A tyrosine on a helix was the most distinctive residue of the site, its ring offering both a flat surface and a hydroxyl for hydrogen bonding. Around it lay hydrophobic side chains, charged groups and a proline-bearing loop. The target was a ribosomal protein/NADH dehydrogenase domain-containing protein from Mucor, possibly a single domain of it, and the binder was a helical miniprotein of 88 residues. Every structure and binding outcome here was computed, not measured.

Target sequence: MSALKSQLKGLKELRLQFCQTSPSSSGLRDFVAKNYISIKQANPELPILVREASGIEARAFARFDKGVERKVILQNASAQEIENTLAQLTKSA

Starting binder: SSPAVRELEELLRRAPPRIREAVEKVLRKAGPITREIIAQDVLMAMGRKSEKELRRLARVLESTMRDQGLEPAPALDFAAWLRKKMRQ

Backbone model:
Amino acid sequence: MSALKSQLKGLKELRLQFCQTSPSSSGLRDFVAKNYISIKQANPELPILVREASGIEARAFARFDKGVERKVILQNASAQEIENTLAQLTKSA
Amino acid sequence: SSPAVRELEELLRRAPPRIREAVEKVLRKAGPITREIIAQDVLMAMGRKSEKELRRLARVLESTMRDQGLEPAPALDFAAWLRKKMRQ
Repeated sequence: MSALKSQLKGLKELRLQFCQTSPSSSGLRDFVAKNYISIKQANPELPILVREASGIEARAFARFDKGVERKVILQNASAQEIENTLAQLTKSA
Repeated sequence: SSPAVRELEELLRRAPPRIREAVEKVLRKAGPITREIIAQDVLMAMGRKSEKELRRLARVLESTMRDQGLEPAPALDFAAWLRKKMRQ
């Protein structure tokens, strides 16, 4: 069960950023590789912007109405921590 | 290479050269996950014949091009070309 594979009401944009090779980003890399299609299928109008860059910290941003944006750091996070954290990050108020 | 990326590369061989070269450059500079995502977005938009998904793909591709320091204009041209292919 994953809240991210349901319709994410109020969410305008999801940005996911991580290093393409580092072990510290492996949880987020693996999460994206496994779940991107399902999340996009549940949320076909949601822009999901992925950025791979050398040496960057694994992180996510959720943008909502009126310019409200939330950020979390996902460095060294496990797949379960990432799923739980992104579910909270993308939850509207 | 993944099947989706191979399908995208095959599709690009039929694209006008300027579009093909721009998108291939994005794919060469992209990390493996971004490359897979672009390929999957293209195939989903084409398979669903979805104008909304084409517009989202163009936005995603523009953002990726900007992140790579590339001109983003070809992203709209690619989406327009895909739209024509969907009608065939």

The binder's third helix lay across that tyrosine, the target's Tyr36, and reached target Glu52 and Lys40. Its fourth helix ran past the target loop from Pro44 to Pro47 and along the adjoining strand. Each candidate was made from the working design, the best so far, and compared with it.

The first candidate put threonine in place of binder Gly31, aspartate in place of Gln40 and tyrosine in place of Met44. The glycine had a backbone hydrogen bond to target Glu52, the glutamine rested on target Ile37, and the methionine covered target Ile37, Lys40 and Gln41. Following these swaps, the target was predicted to be bound less well. The candidate could not be placed reliably, so no single swap could be blamed.

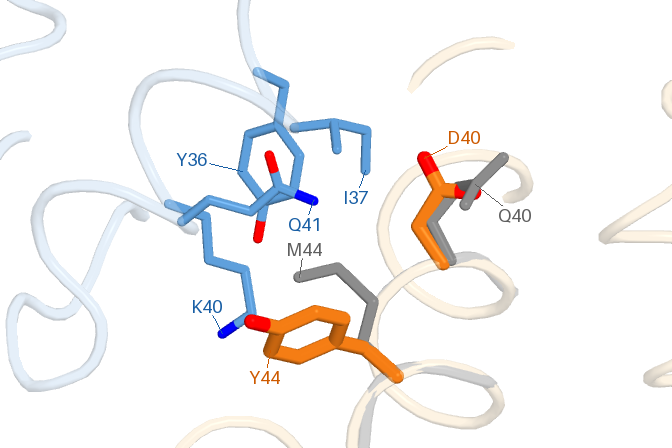
Tyrosine for Met44 and aspartate for Gln40, overlaid on the earlier pose, with old side chains gray, new ones orange and target Tyr36, Ile37, Lys40 and Gln41 blue. These views use one predicted model apiece and draw its polar contacts as dashes; the text follows the consensus of the predictions, so the two can differ.

Next came isoleucine in place of binder Gln40, leucine in place of Met44 and tryptophan in place of Glu53, which had only grazed target Lys40 and Pro44. Our model estimated that binding hardly changed, and the starting design stayed. The tryptophan lay against both residues and the isoleucine added target Tyr36, but the leucine made little contact and binder Asp41 lost its salt bridge to target Lys40. Gains and losses may have cancelled.

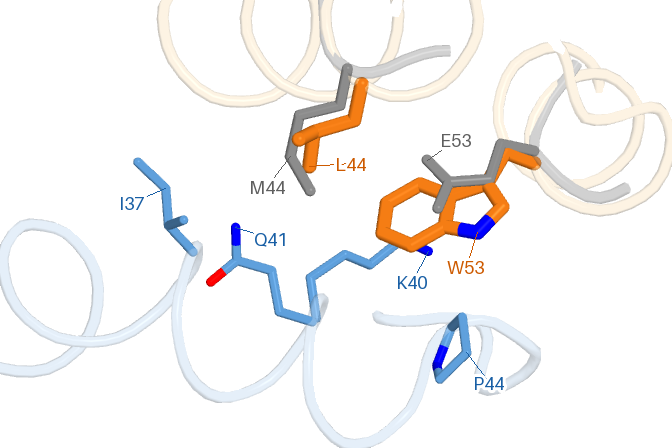
Tryptophan for Glu53 and leucine for Met44, with target Ile37, Lys40, Gln41 and Pro44.

Phenylalanine in place of the lightly engaged binder Glu53 was then tried alone. The predicted effect was neither stronger nor weaker binding, and the swap was not kept. The ring settled on target Lys40 and Pro44, so extra aromatic contact there apparently counted for little.

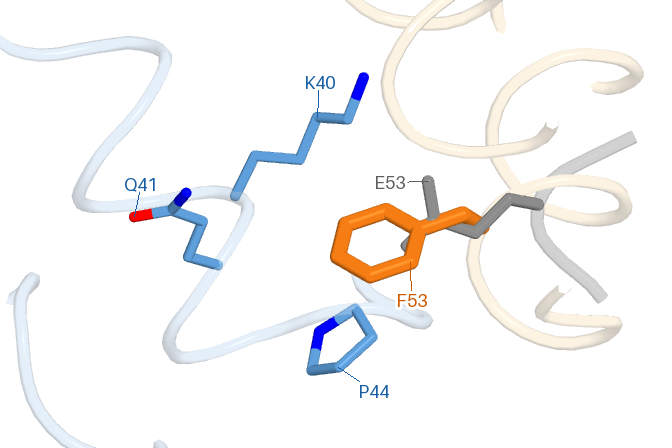
Phenylalanine for Glu53, with target Lys40, Gln41 and Pro44.

Another candidate had methionine in place of binder Arg56. The arginine had stretched along target Pro44 to Pro47, hydrogen bonding to the backbone of Pro44 and Leu46, with its positive charge near target Lys40. Following this swap, the target was predicted to be bound far better, and this became the working design. The methionine and binder Arg59 both rested on target Pro47, though Asp41 lost its salt bridge. Methionine is long and flexible but uncharged, so relief from repulsion probably outweighed the lost bonds.

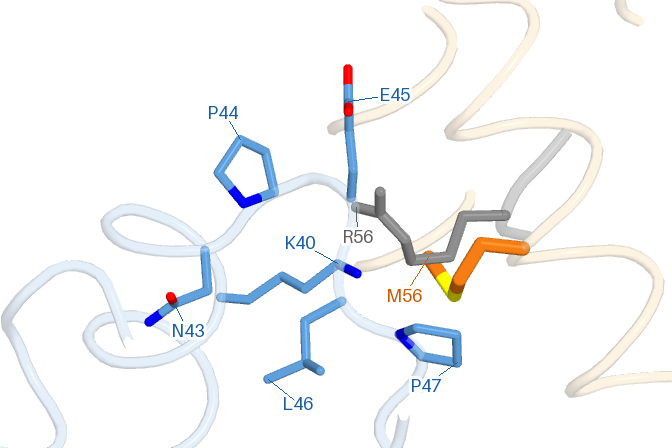
Methionine for Arg56, with target Lys40 and Asn43 through Pro47.

Asparagine in place of binder Gly31, lysine in place of Thr34 and arginine in place of Lys52 came together. The glycine had brushed target Glu52, the threonine had hydrogen bonded to it through backbone and side chain, and the lysine had paired with target Glu45. Our model estimated that binding diminished greatly. The arginine kept the pairing and the asparagine reached Glu52, but the new lysine bonded to the backbone of target Val50 instead. Binder Ile33 also lost target Phe18 and its backbone bond to Glu52. Disturbing that network was a plausible cause.

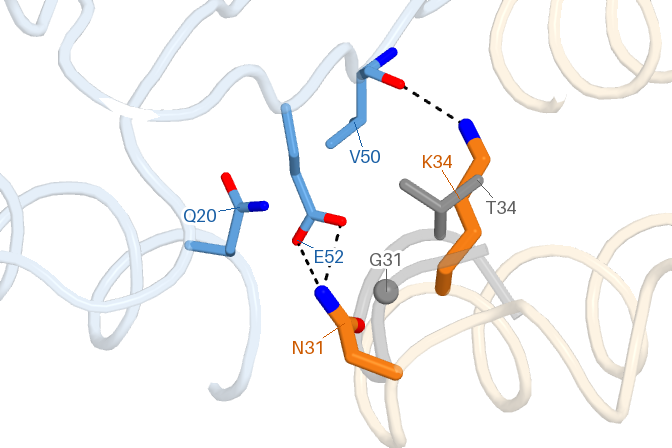
Lysine for Thr34 and asparagine for Gly31, with target Gln20, Val50 and Glu52.

Glycine in place of binder Lys52 removed the side chain that formed a salt bridge with target Glu45. The predicted effect was stronger binding, and the swap was carried forward. The glycine scarcely reached Glu45, so the contacts did not explain the gain. Exposed salt bridges can be worth little, because water competes for both partners.

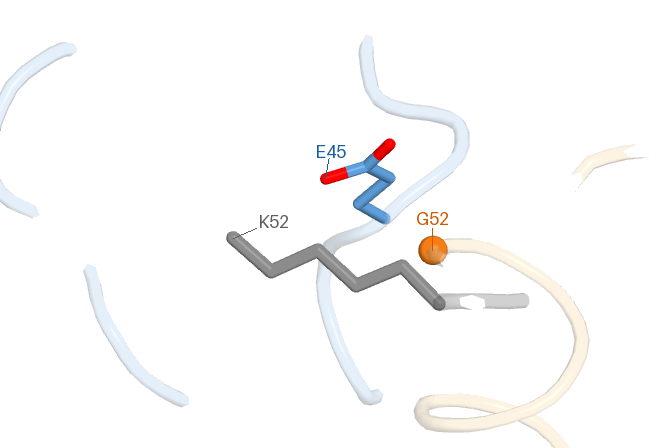
Glycine for Lys52, with target Glu45.

Leucine in place of binder Met44, which now leaned on target Lys40, was tried alone. Following this swap, the target was expected to be bound about as well as before, and methionine stayed. The leucine added target Gln41, while binder Met56 lost target Lys40 and Val60 lost target Leu49, perhaps an even trade.

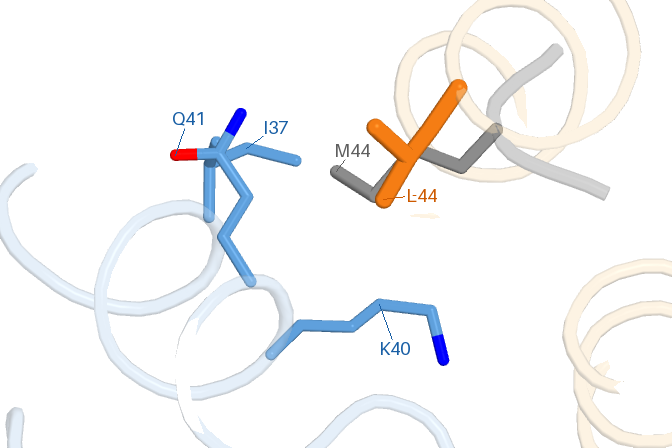
Leucine for Met44, with target Ile37, Lys40 and Gln41.

The next candidate carried threonine in place of binder Ile37, alanine in place of Gly52 and glycine in place of Ala73. The isoleucine had sat against target Tyr36 and Val50, the glycine had skimmed target Glu45, and the alanine had no lasting contact. Our model estimated that binding fell sharply, and it found no dependable arrangement. Lost hydrophobic bulk or a glycine loosening the fifth helix could have contributed.

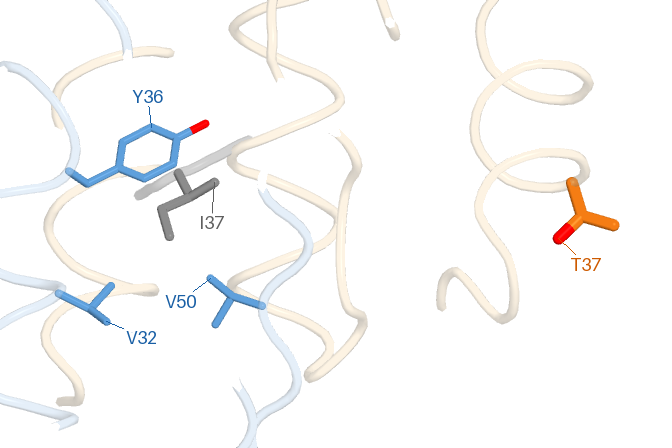
Threonine for Ile37, overlaid on the earlier pose, with target Val32, Tyr36 and Val50.

Serine in place of binder Asp41, lysine in place of Arg48 and methionine in place of Glu53 followed. The aspartate had hydrogen bonded to target Tyr36, and the other two had rested on target Pro44. The expected effect was much weaker binding. The serine, perhaps too short, only grazed Tyr36, and both other positions let go of Pro44. These losses may have acted together.

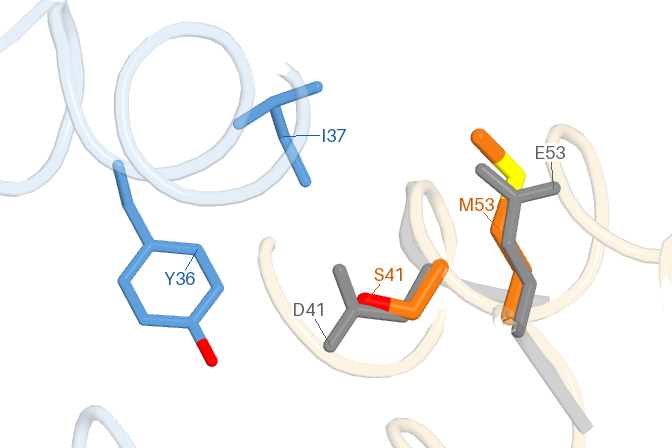
Methionine for Glu53 and serine for Asp41, the old binder overlaid on the new pose, with target Tyr36 and Ile37.

Another candidate put alanine in place of binder Gly31, asparagine in place of Asp41 and alanine in place of Gly52. The glycines had lightly touched target Glu52 and Glu45, respectively, and the aspartate had bonded to target Tyr36. Following these swaps, the target was predicted to be bound far worse. The asparagine kept that bond and Ala31 reached target Gln20 and Glu52, but the binder shifted, and its Ile33 and Thr34 lost their backbone bonds to Glu52. That displacement may have been the cost.

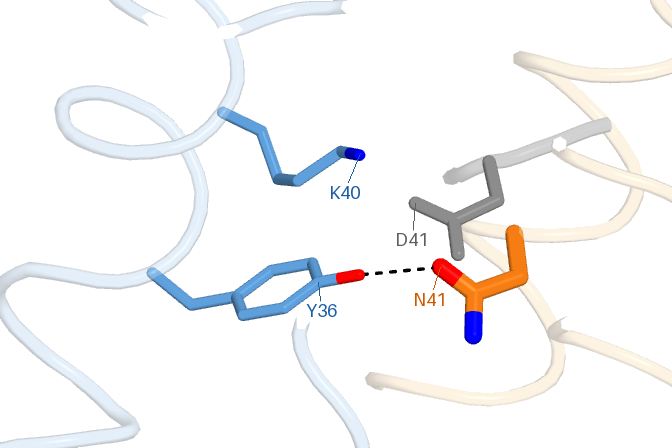
Asparagine for Asp41, with target Tyr36 and Lys40.

Then came methionine in place of binder Gln40, tyrosine in place of Arg48 and arginine in place of Met56. The old residues had touched, in turn, target Ile37, Pro44, and the patch of Lys40, Glu45 and Pro47. Our model estimated that binding dropped greatly. Met40 added target Tyr36, but the tyrosine left Pro44 and the arginine again brought positive charge near Lys40. The earlier single swap made the arginine the leading suspect, even though binder Glu53 gained a salt bridge to that lysine.

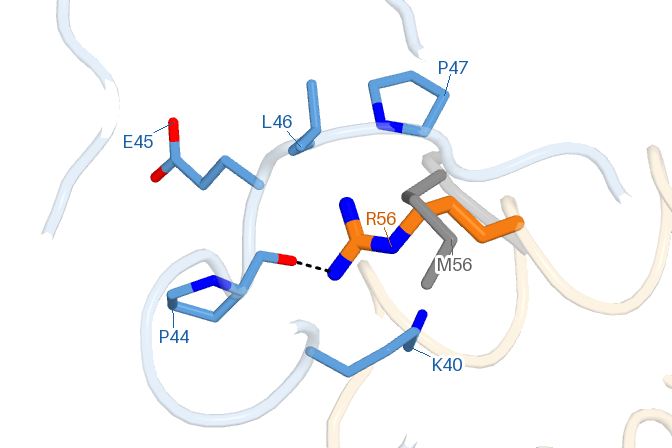
Arginine for Met56, with target Lys40 and Pro44 through Pro47.

Isoleucine in place of binder Val60 added one carbon to a side chain lying against target Leu49. The predicted effect was weaker binding. The isoleucine still met Leu49, but binder Ser63 lost it and Met56 lost target Lys40. The extra bulk may have held the helix away from the target.

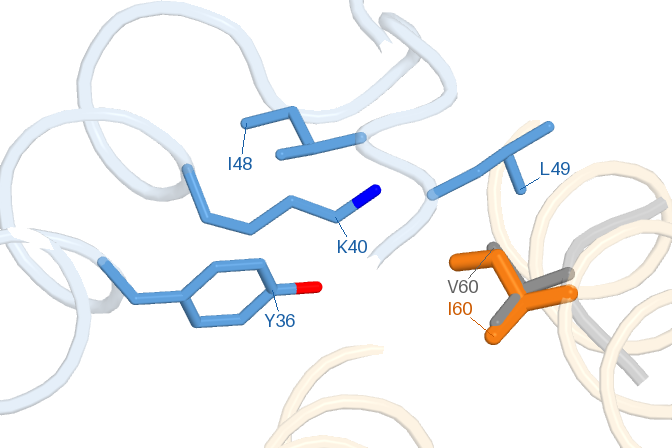
Isoleucine for Val60, with target Tyr36, Lys40, Ile48 and Leu49.

Threonine in place of binder Ile37, the partner of target Tyr36 and Val50, was next tried alone. Following this swap, the target was predicted to be bound far worse, with no trustworthy placement. Threonine is branched like isoleucine but smaller and more polar, and this version of the binder apparently needed the larger hydrophobic group.

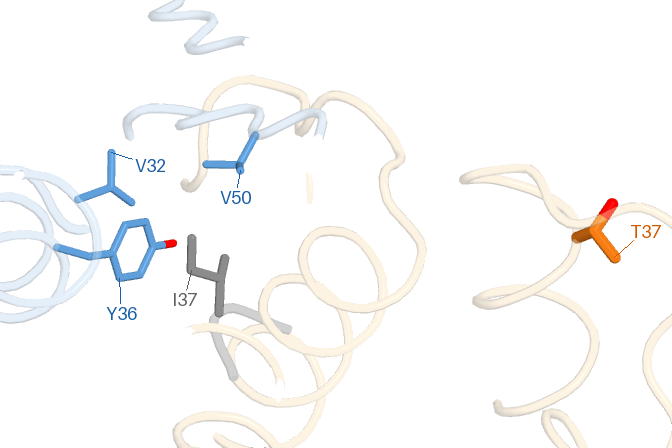
Threonine for Ile37, overlaid on the earlier pose, with target Val32, Tyr36 and Val50.

A further candidate combined leucine in place of binder Met44, lysine in place of Arg48 and alanine in place of Gly52. The old residues had touched target Lys40, Pro44 and, faintly, Glu45. Our model estimated that binding was boosted, and all three swaps entered the working design. The leucine met Lys40 and Gln41, the lysine had no steady partner, and the alanine brushed Pro44 and Glu45. Binder Asp41 and Glu53 both gained salt bridges to Lys40. Those pairings, or alanine's greater liking for helices, may have helped, but no swap could be singled out.

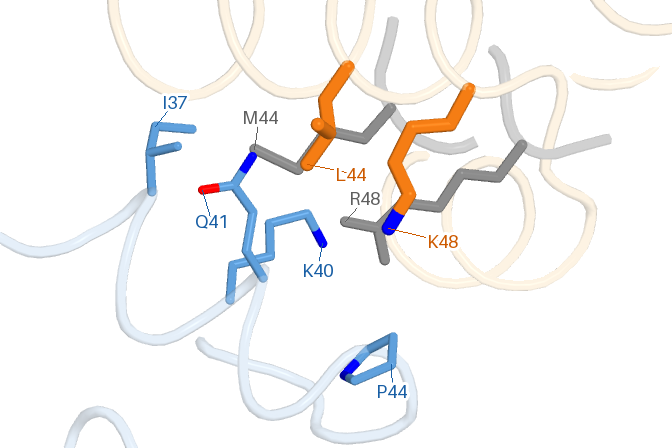
Leucine for Met44 and lysine for Arg48, with target Ile37, Lys40, Gln41 and Pro44.

Arginine in place of binder Lys25 changed a second-helix residue with no regular target contact. The computed effect was neither stronger nor weaker binding, and lysine stayed. The arginine had no partner either and kept the same charge, which probably explained the result.

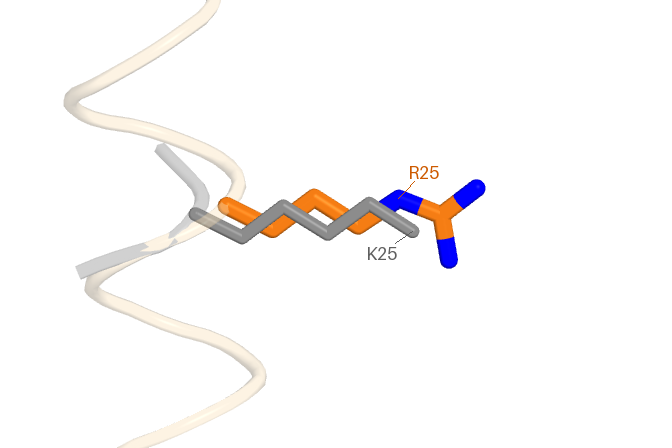
Arginine for Lys25, with no target residue near enough to draw.

Isoleucine in place of binder Gln40, which rested on target Ile37, was then tried alone. Following this swap, the target was expected to be bound less well. The isoleucine added target Tyr36, but binder Asp41 and Glu53 lost their salt bridges to target Lys40. In this setting, the added hydrophobic contact apparently failed to repay that rearrangement.

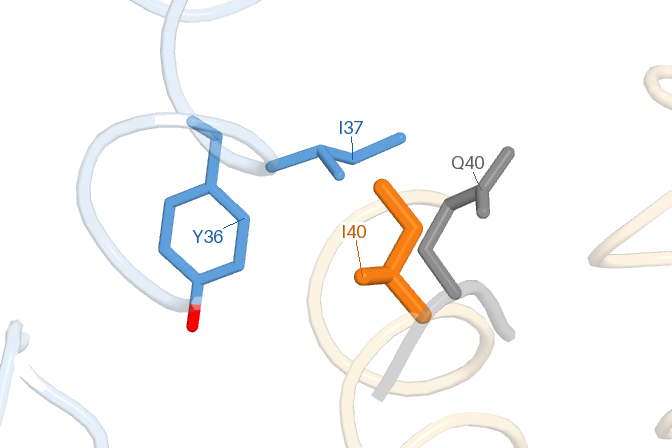
Isoleucine for Gln40, with target Tyr36 and Ile37.

Threonine in place of binder Ile37, still lying against target Tyr36 and Val50, was tried on the current working design. Our model estimated that binding diminished greatly, and the binder's position was again uncertain. The swaps adopted in the meantime had evidently not made room for this change on its own.

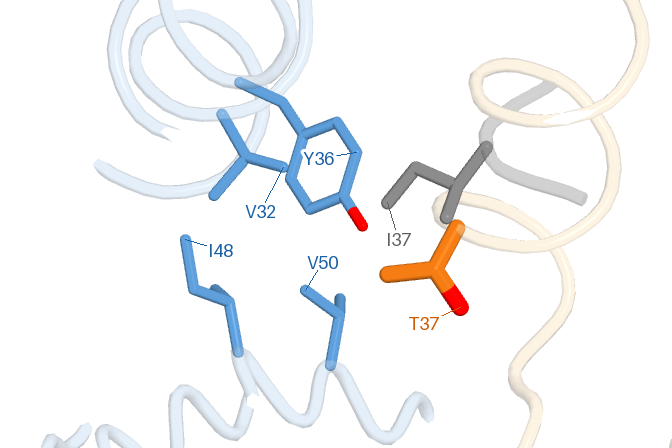
Threonine for Ile37, with target Val32, Tyr36, Ile48 and Val50.

Another candidate joined threonine in place of binder Ile37 with asparagine in place of Glu36 and valine in place of Ala58. Of the old residues, only the isoleucine had steady partners, target Tyr36 and Val50. The predicted effect was stronger binding, and all three swaps were kept. The threonine held both partners, while the asparagine and valine stayed clear of the target. Binder Gln40 gained Tyr36, and Leu44 and Lys48 gained target Pro44, although salt bridges from Glu53 and Arg55 disappeared. One or both companion swaps presumably changed how the helices sat, but the contacts did not reveal why threonine now worked.

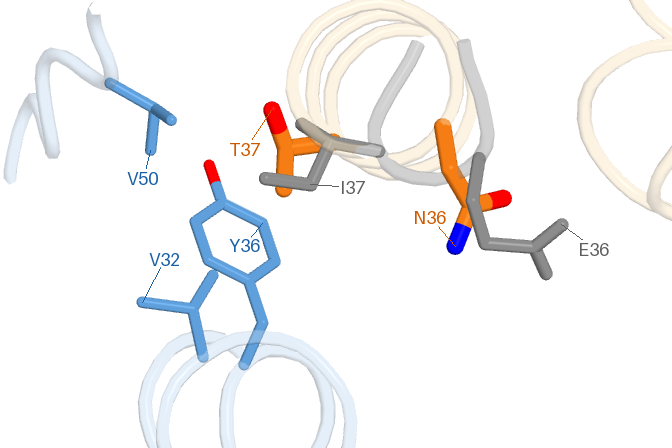
Threonine for Ile37 and asparagine for Glu36, with target Val32, Tyr36 and Val50.

That candidate was the best overall, with a confidently modelled interface and far better predicted binding than the start. It carried Asn36, Thr37, Leu44, Lys48, Ala52, Met56 and Val58.

Final binder: SSPAVRELEELLRRAPPRIREAVEKVLRKAGPITRNTIAQDVLLAMGKKSEAELRMLVRVLESTMRDQGLEPAPALDFAAWLRKKMRQ

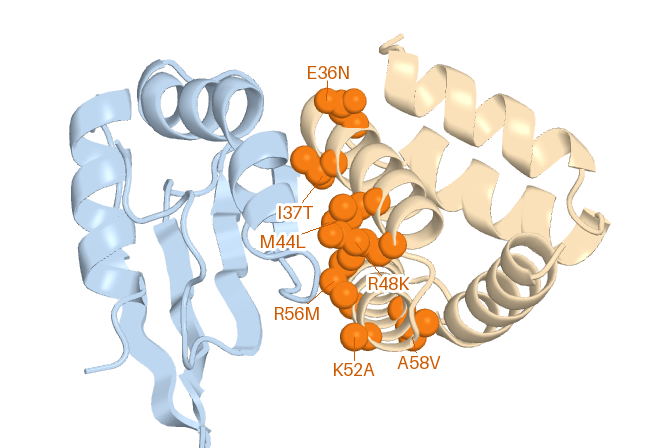
The final complex, with the target pale blue, the binder pale orange and side chains that differ from the start as orange spheres.

For this target, the predictions favored a binder anchored at one end by Ile33, covering target Phe18, Arg29 and Val32, and by hydrogen bonds from Ile33 and Thr34 to target Glu52. Binder position 37 needed a branched side chain against target Tyr36 and Val50: isoleucine, or threonine only when accompanied by Asn36 and Val58. Beside it, they favored keeping Gln40 and Asp41, the aspartate able to pair with both target Tyr36 and Lys40, with leucine or methionine at binder position 44.

On the binder's fourth helix, the clearest preference was for uncharged methionine at position 56, over target Pro47 and beside Lys40. A small residue suited position 52, and compact valine suited position 60, against target Leu49. The predictions argued against arginine at 56, extra bulk at 60 and combinations that broke the backbone bonds to target Glu52, while aromatic rings at 53 brought no evident gain.